Target, the magnesium and cobalt transport protein CorA from Bacillota (possibly a single domain of it): MNIRIKKSRDADKRKTIWLPMEEDKLEEISNELGIEMTTEPNAYIDGSMDERFSKIFGYRDVNIDELNYLMKRLDSFDSREIGKFYATIFGEKLEKMDDLINLTFNMHCYSLVNNFSDLDKLGKDLYLTEKG

Starting binder, a 123-residue nanobody: QVQLQESGGGLVQAGGSLRLSCTASGRTSSLYVMGWFRQAPGKDREFVAAIRLRFGSSDNAGSVKGRFTISRDNAKNTVYLQMNSLKPEDTAVYYCAAEGLFYTANPEWYEYWGQGTQVTVSS

A model of the two together, with the target as the first chain:
Amino acid sequence: MNIRIKKSRDADKRKTIWLPMEEDKLEEISNELGIEMTTEPNAYIDGSMDERFSKIFGYRDVNIDELNYLMKRLDSFDSREIGKFYATIFGEKLEKMDDLINLTFNMHCYSLVNNFSDLDKLGKDLYLTEKG
Amino acid sequence: QVQLQESGGGLVQAGGSLRLSCTASGRTSSLYVMGWFRQAPGKDREFVAAIRLRFGSSDNAGSVKGRFTISRDNAKNTVYLQMNSLKPEDTAVYYCAAEGLFYTANPEWYEYWGQGTQVTVSS
């Protein structure tokens, strides 16, 4: 996943990175950007070349270590699973990183029955955008 | 499997100091983070401190910042919690915890737990 990262919303310095990455590389980039590796939100997502990601996740405070772990989880998903992941986030209005990571372990627990038309359309749009 | 064993708890007067230890045994090479949580009677388990074992970066809850210091000795598979300027509100059972995958203050993500050690701070 191609992601623009800053230390904070107000920071001038930014870097476009590819996640997931190895912890040594993440440490190196974090030091370059002045990001302290805490358990609190410590970085800001300033968009992505992936419009699907930007639409769902862009422009928010995150913990960069947690974000990297989420990306490791998603790296094992096929395109159908990715589409379902994004559609479920939209339909269930999941925002917290803990809930997003938990969803990657519980994909089988969700159905697109409620708001089926909206969730199905979102999933298809995001899927077609990635293939495009 | 990983087993965690805490030690160093006890009774101390307010303003005093204690040092807690937690030694990990078993498949310890898989661990990313170790930390300390505490639970006072009738309250939820709360984050105290955590340290990334490989990188040494640490974090503390706001309520203990400047008073408690987490540290590590990787050769002994041990982490320490140095508790200074203790207050009666620090009275709790202190738990060591470990996680293999990511750095978090949320106790729900920690896979391995010690049995806990009582810390009682008298006024």

The site on CorA was strongly acidic. Helices supplied Glu23, Asp24, Glu27, Asp65, Glu66 and Asp98, along with Tyr69, Ile101, Asn102 and Phe105, while a loop contributed Met37, Thr38, Thr39 and Glu40. Numbering here is sequential along each chain and follows no antibody scheme.

Nothing was measured in a lab: all structures were computed, and each effect was judged from the predicted interface. Each variant was compared with its parent, the best design up to that point.

## Variant 1: p.Arg52Trp

Per the model, binding after p.Arg52Trp moved sharply downward from the parent. In CDR2, Arg52 had formed a salt bridge with target Glu27 and rested against Met37. The tryptophan variant could not be placed reliably, plausibly because a bulky, neutral ring cannot replace that charge pairing.

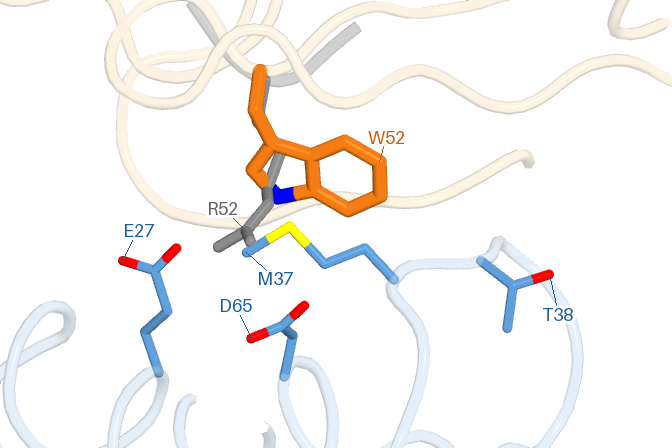
Close-up of p.Arg52Trp, with the old side chain in gray, the new one in orange, and target Glu27, Met37, Thr38 and Asp65 in blue. In every panel, a dashed line is a polar contact in that particular model; a bond that most other predictions lack is treated as absent in the text.

## Variant 2: p.Leu101Val

Following p.Leu101Val, the nanobody was predicted to bind much less tightly. Leu101 in CDR3 had leaned on target Tyr69, and with valine no dependable binding mode emerged. The contacts did not explain why so modest a replacement cost so much.

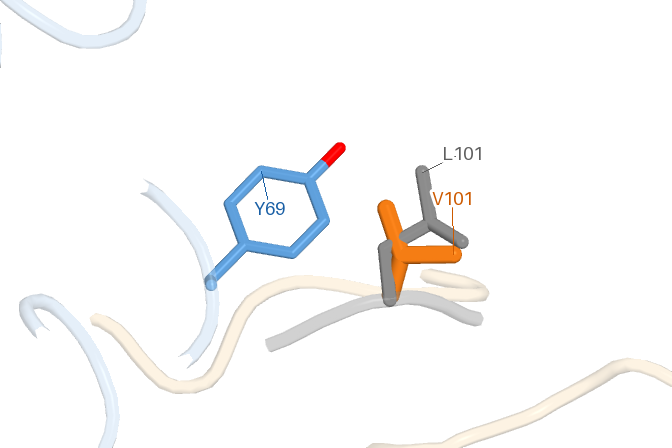
The p.Leu101Val replacement beside target Tyr69.

## Variant 3: p.Asp59Glu

Against the parent, the p.Asp59Glu variant lost heavily on predicted affinity. Asp59 in CDR2 had touched target Thr38 and hydrogen-bonded to both the backbone and side chain of Thr39. Glutamate kept the charge but left the binder's placement uncertain, suggesting that those bonds depended on aspartate's shorter reach.

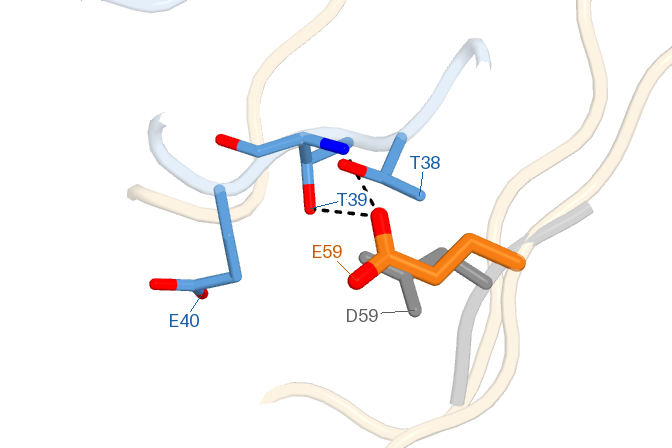
The p.Asp59Glu replacement next to target Thr38, Thr39 and Glu40.

## Variant 4: p.Ala105His/p.Trp109Tyr

Carrying p.Ala105His/p.Trp109Tyr, the binder was modelled as binding far worse than the parent. In CDR3, Ala105 had sat against target Thr39, while Trp109 had hydrogen-bonded to Asp98 and covered Ile101 and Asn102. The new complex was too uncertain to read. Histidine may have crowded the target loop, or tyrosine may have covered too little of the helix; the two could not be separated.

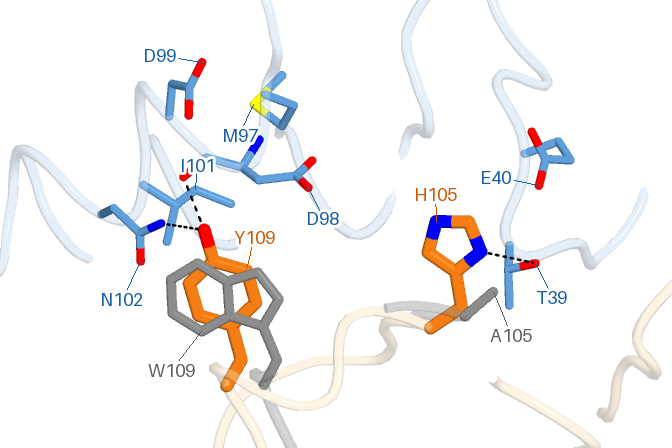
The p.Ala105His/p.Trp109Tyr pair among target residues including Thr39, Asp98, Ile101 and Asn102.

## Variant 5: p.Tyr32Lys/p.Arg52Gln

With p.Tyr32Lys/p.Arg52Gln, the nanobody was expected to be a much weaker binder than the parent. Tyr32 in CDR1 had lain against target Asp65 and hydrogen-bonded to it, and binder Arg52 had paired with Glu27. The model settled on no arrangement. Although lysine can pair with acids, adding a positive charge in one place while removing it from another apparently did not serve.

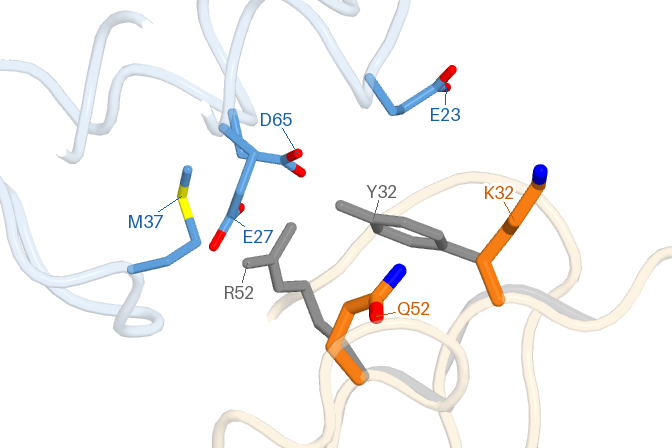
The p.Tyr32Lys/p.Arg52Gln variant laid onto the parent's pose, with target Glu23, Glu27, Met37 and Asp65.

## Variant 6: p.Pro107Ala

With p.Pro107Ala, the modelled complex seemed more tightly bound, and this variant became the parent. Neither residue at this CDR3 position kept a steady contact with CorA, but binder Tyr103 now also nestled against target Asp65. Removing proline's backbone restraint may have let the loop settle more favorably.

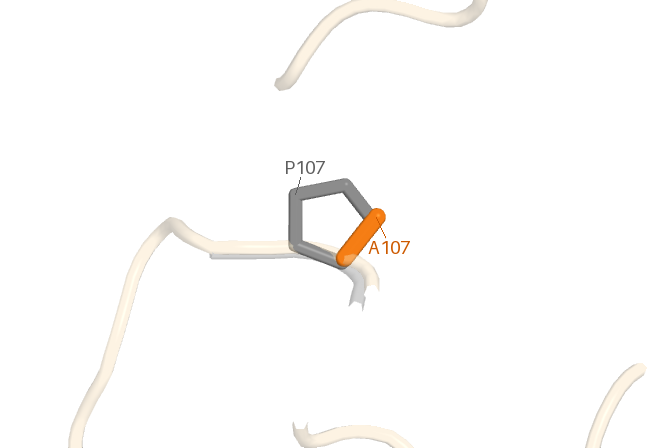
The p.Pro107Ala replacement, with no target residue near enough to draw.

## Variant 7: p.Phe55Tyr/p.Tyr103Leu

Computed binding moved upward after p.Phe55Tyr/p.Tyr103Leu, and both replacements were carried forward. In CDR2, Tyr55 kept phenylalanine's contacts with target Glu23 and Glu27 and also reached Asp24, with a hydrogen bond of the kind a hydroxyl readily donates to a carboxylate. In CDR3, Leu103 retained the contacts with target Met37, Thr38 and Thr39. It no longer pressed against Asp65, but its backbone still hydrogen-bonded there.

Elsewhere, binder Arg52 gained a salt bridge to target Glu23, which binder Arg54 now touched too. Target Thr39 met framework Phe47 and parted from binder Ala105. Neither replacement was tried alone, so neither could be given the credit.

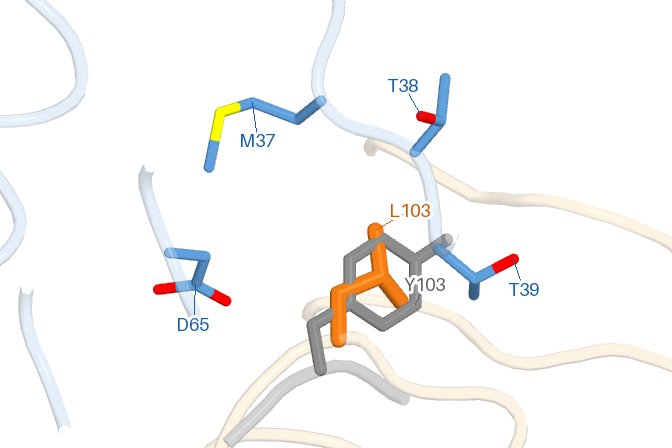
The p.Tyr103Leu replacement with target Met37, Thr38, Thr39 and Asp65.

## Variant 8: p.Tyr32Asn/p.Tyr55His

Following p.Tyr32Asn/p.Tyr55His, the binder was predicted to hold CorA far less tightly. In the parent, both tyrosines had touched target Glu23, with Tyr32 hydrogen-bonding to Asp65 and Tyr55 to Asp24. No trustworthy complex was obtained. Asparagine and histidine can donate hydrogen bonds, but one or both may have been too short to reach these acids.

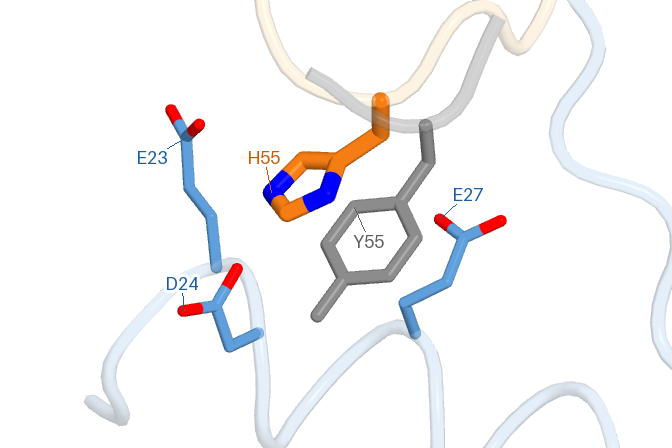
The p.Tyr55His replacement facing target Glu23, Asp24 and Glu27.

## Variant 9: p.Tyr55Trp

The p.Tyr55Trp variant lost to the parent on computed affinity. Tryptophan still lay against target Asp24 and Glu27, but gave up the Asp24 hydrogen bond and the Glu23 contact. Binder Arg52 and Arg54 also let go of Glu23. A well-placed hydroxyl seemed to suit this helix better than a larger ring.

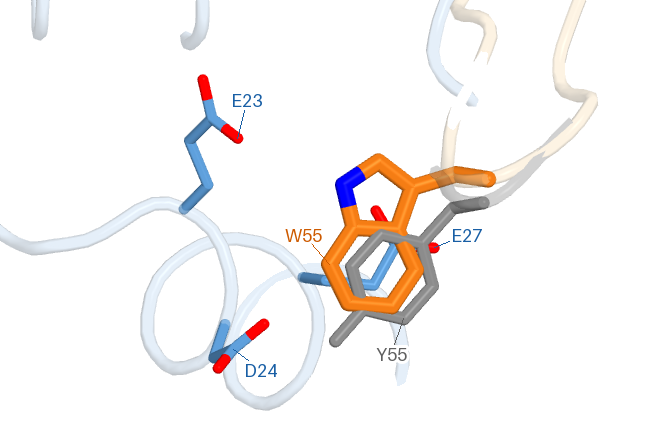
The p.Tyr55Trp replacement beside target Glu23, Asp24 and Glu27.

## Variant 10: p.Tyr32Leu/p.Phe102Ile

Carrying p.Tyr32Leu/p.Phe102Ile, the nanobody bound far worse than the parent in the prediction. Phe102 in CDR3 had spanned target Asp65, Glu66, Tyr69 and Ile101, and binder Tyr32 had hydrogen-bonded to Asp65. The variant's position on CorA was unresolved. Loss of the hydroxyl or of either flat ring could have been responsible.

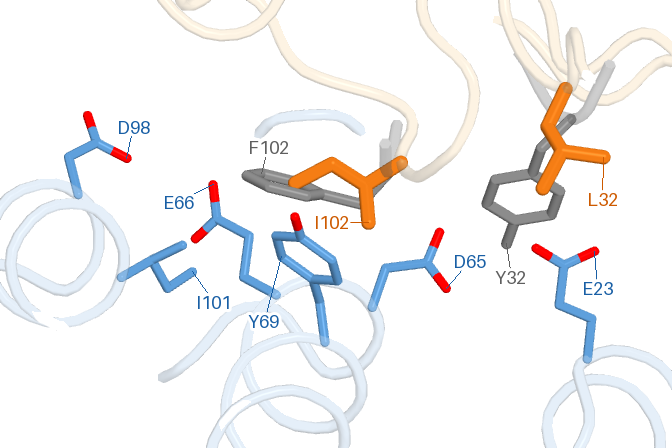
The p.Tyr32Leu/p.Phe102Ile pair with target Glu23, Asp65, Glu66, Tyr69, Asp98 and Ile101.

## Variant 11: p.Leu101Val/p.Asn106Ile

The p.Leu101Val/p.Asn106Ile variant was expected to be a far weaker binder than the parent. Val101 still touched target Tyr69, while Ile106 in CDR3 put a nonpolar group against Asp98, where asparagine had hydrogen-bonded. Binder Arg52 and Arg54 lost target Glu23, although Tyr55 gained a bond to the Asp24 backbone and Ala105 regained Thr39. Covering a carboxylate with hydrocarbon was probably unfavorable, but valine alone had already hurt an earlier parent, so isoleucine could not be singled out.

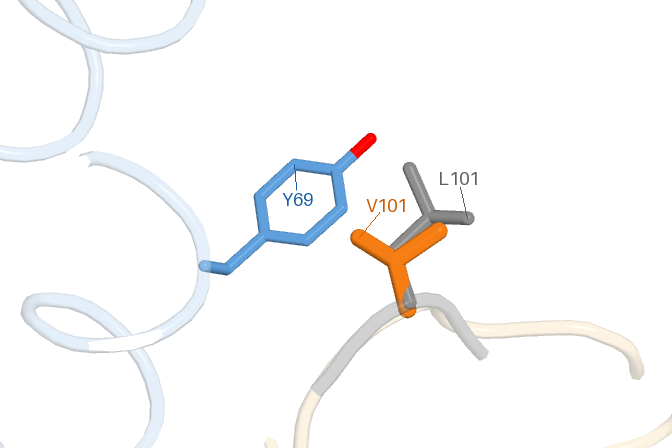
The p.Leu101Val replacement near target Tyr69.

## Variant 12: p.Tyr32Trp

With p.Tyr32Trp, the predicted complex seemed much more loosely bound. Tryptophan stayed against target Glu23 but lost Asp65, hydrogen bond included. Binder Arg52 and Arg54 separated from Glu23, and Leu103 from Met37, while Tyr55 added a bond to the Asp24 backbone. This single replacement suggested that tyrosine's fit to Asp65 mattered more than aromatic bulk.

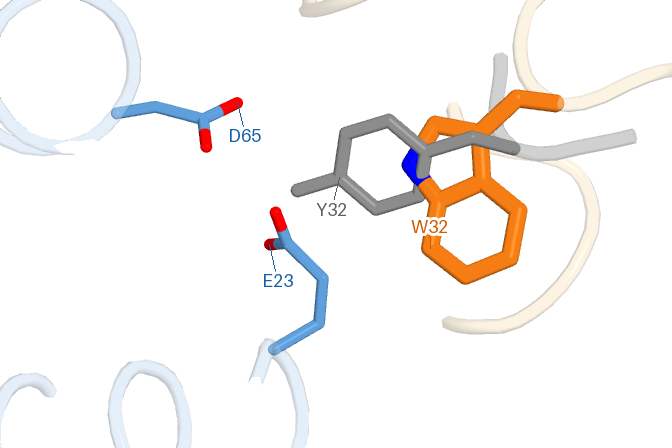
The p.Tyr32Trp replacement with target Glu23 and Asp65.

## Variant 13: p.Glu99Asn

Per the model, binding rose after p.Glu99Asn, and this variant became the parent. CDR3 position 99 made no lasting target contact before or after. Binder Ala105 returned to target Thr39, and Leu103 left Met37, an exchange that hardly explained the gain. Removing a negative charge may have eased repulsion from the acidic site.

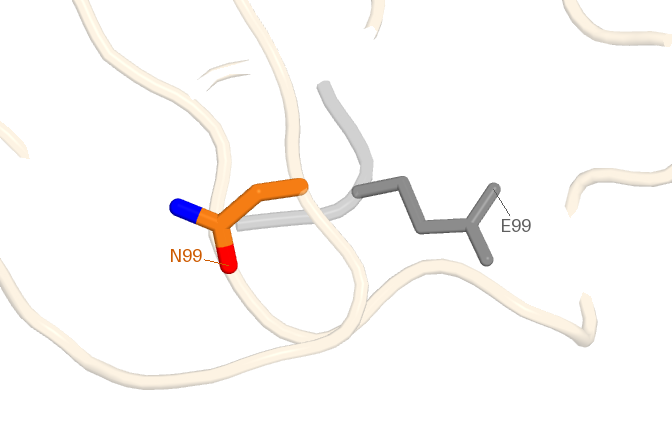
The p.Glu99Asn replacement, with no target residue within drawing distance.

## Variant 14: p.Ser58Trp/p.Asp59Arg

Following p.Ser58Trp/p.Asp59Arg, predicted binding was far less tight. Ser58 in CDR2 had only grazed target Met37, and tryptophan found no consistent partner. Arg59 gave up aspartate's hold on Thr38 and Thr39, instead touching Met37 and forming salt bridges with Glu27 and Asp65. The binder shifted: its Tyr32 hydrogen bond moved from Asp65 to Glu23, and its Phe47 took over from Arg52 against Met37. The new salt bridges apparently could not make up for the disrupted arrangement.

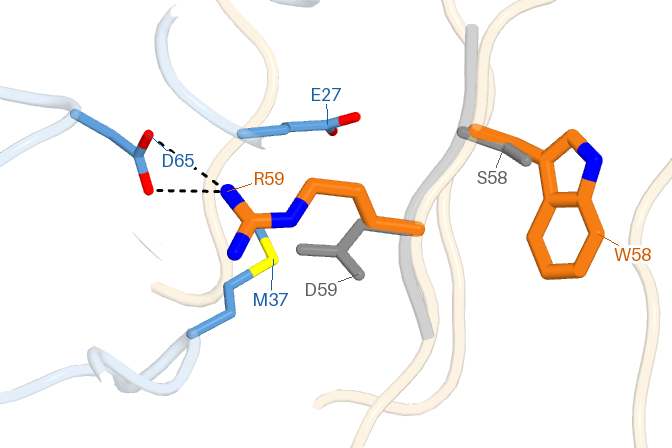
The p.Ser58Trp/p.Asp59Arg pair, with the parent laid onto the new pose beside target Glu27, Met37 and Asp65.

## Variant 15: p.Leu101Thr

Against the parent, p.Leu101Thr roughly tied on predicted affinity, and it was not carried forward. Threonine preserved the contact with target Tyr69. Since it resembles valine in size and branching, shape alone could not account for valine's results; the hydroxyl or the changed parent may have mattered.

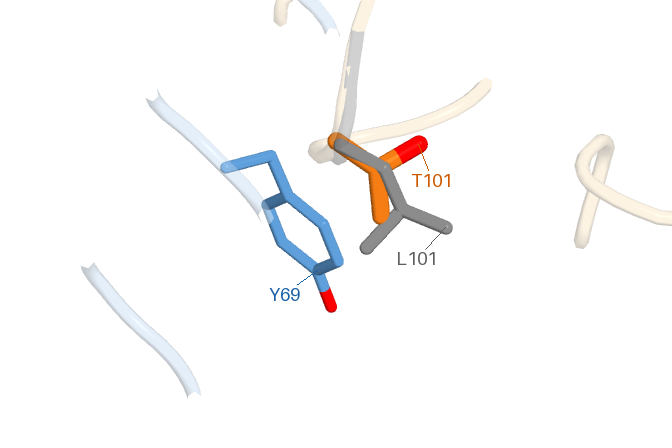
The p.Leu101Thr replacement against target Tyr69.

## Final design

The best design combined p.Phe55Tyr/p.Glu99Asn/p.Tyr103Leu/p.Pro107Ala. It had a confidently modelled interface and was predicted to bind far better than the starting nanobody.

Final sequence: QVQLQESGGGLVQAGGSLRLSCTASGRTSSLYVMGWFRQAPGKDREFVAAIRLRYGSSDNAGSVKGRFTISRDNAKNTVYLQMNSLKPEDTAVYYCAANGLFLTANAEWYEYWGQGTQVTVSS

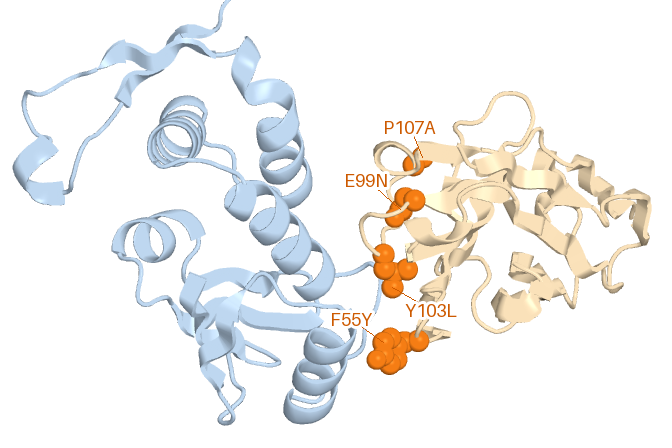
The whole final complex, with CorA in pale blue, the binder in pale orange and the side chains that differ from the start as orange spheres.

## What the predictions favored

The predictions favored precisely placed hydrogen-bond donors and positive charges facing CorA's acids. Binder Tyr32 met Asp65, Tyr55 and Arg54 met Asp24, Arg52 bridged Glu23 and Glu27, and Asn106 and Trp109 met Asp98. The binder's short Asp59 held the target loop at Thr39, while its aromatic Phe102 and Trp109 covered the surface around Tyr69 and Ile101. Several of these were changed only in pairs, and Arg54 never, so their individual importance remained an inference.

There was some freedom in CDR3: position 101 accepted leucine or threonine, and 103 accepted leucine alongside Tyr55. Away from direct contact, alanine was preferred to proline at 107 and asparagine to glutamate at 99. The predictions argued against tryptophan at binder positions 32, 52 and 55, glutamate at 59 and valine at 101.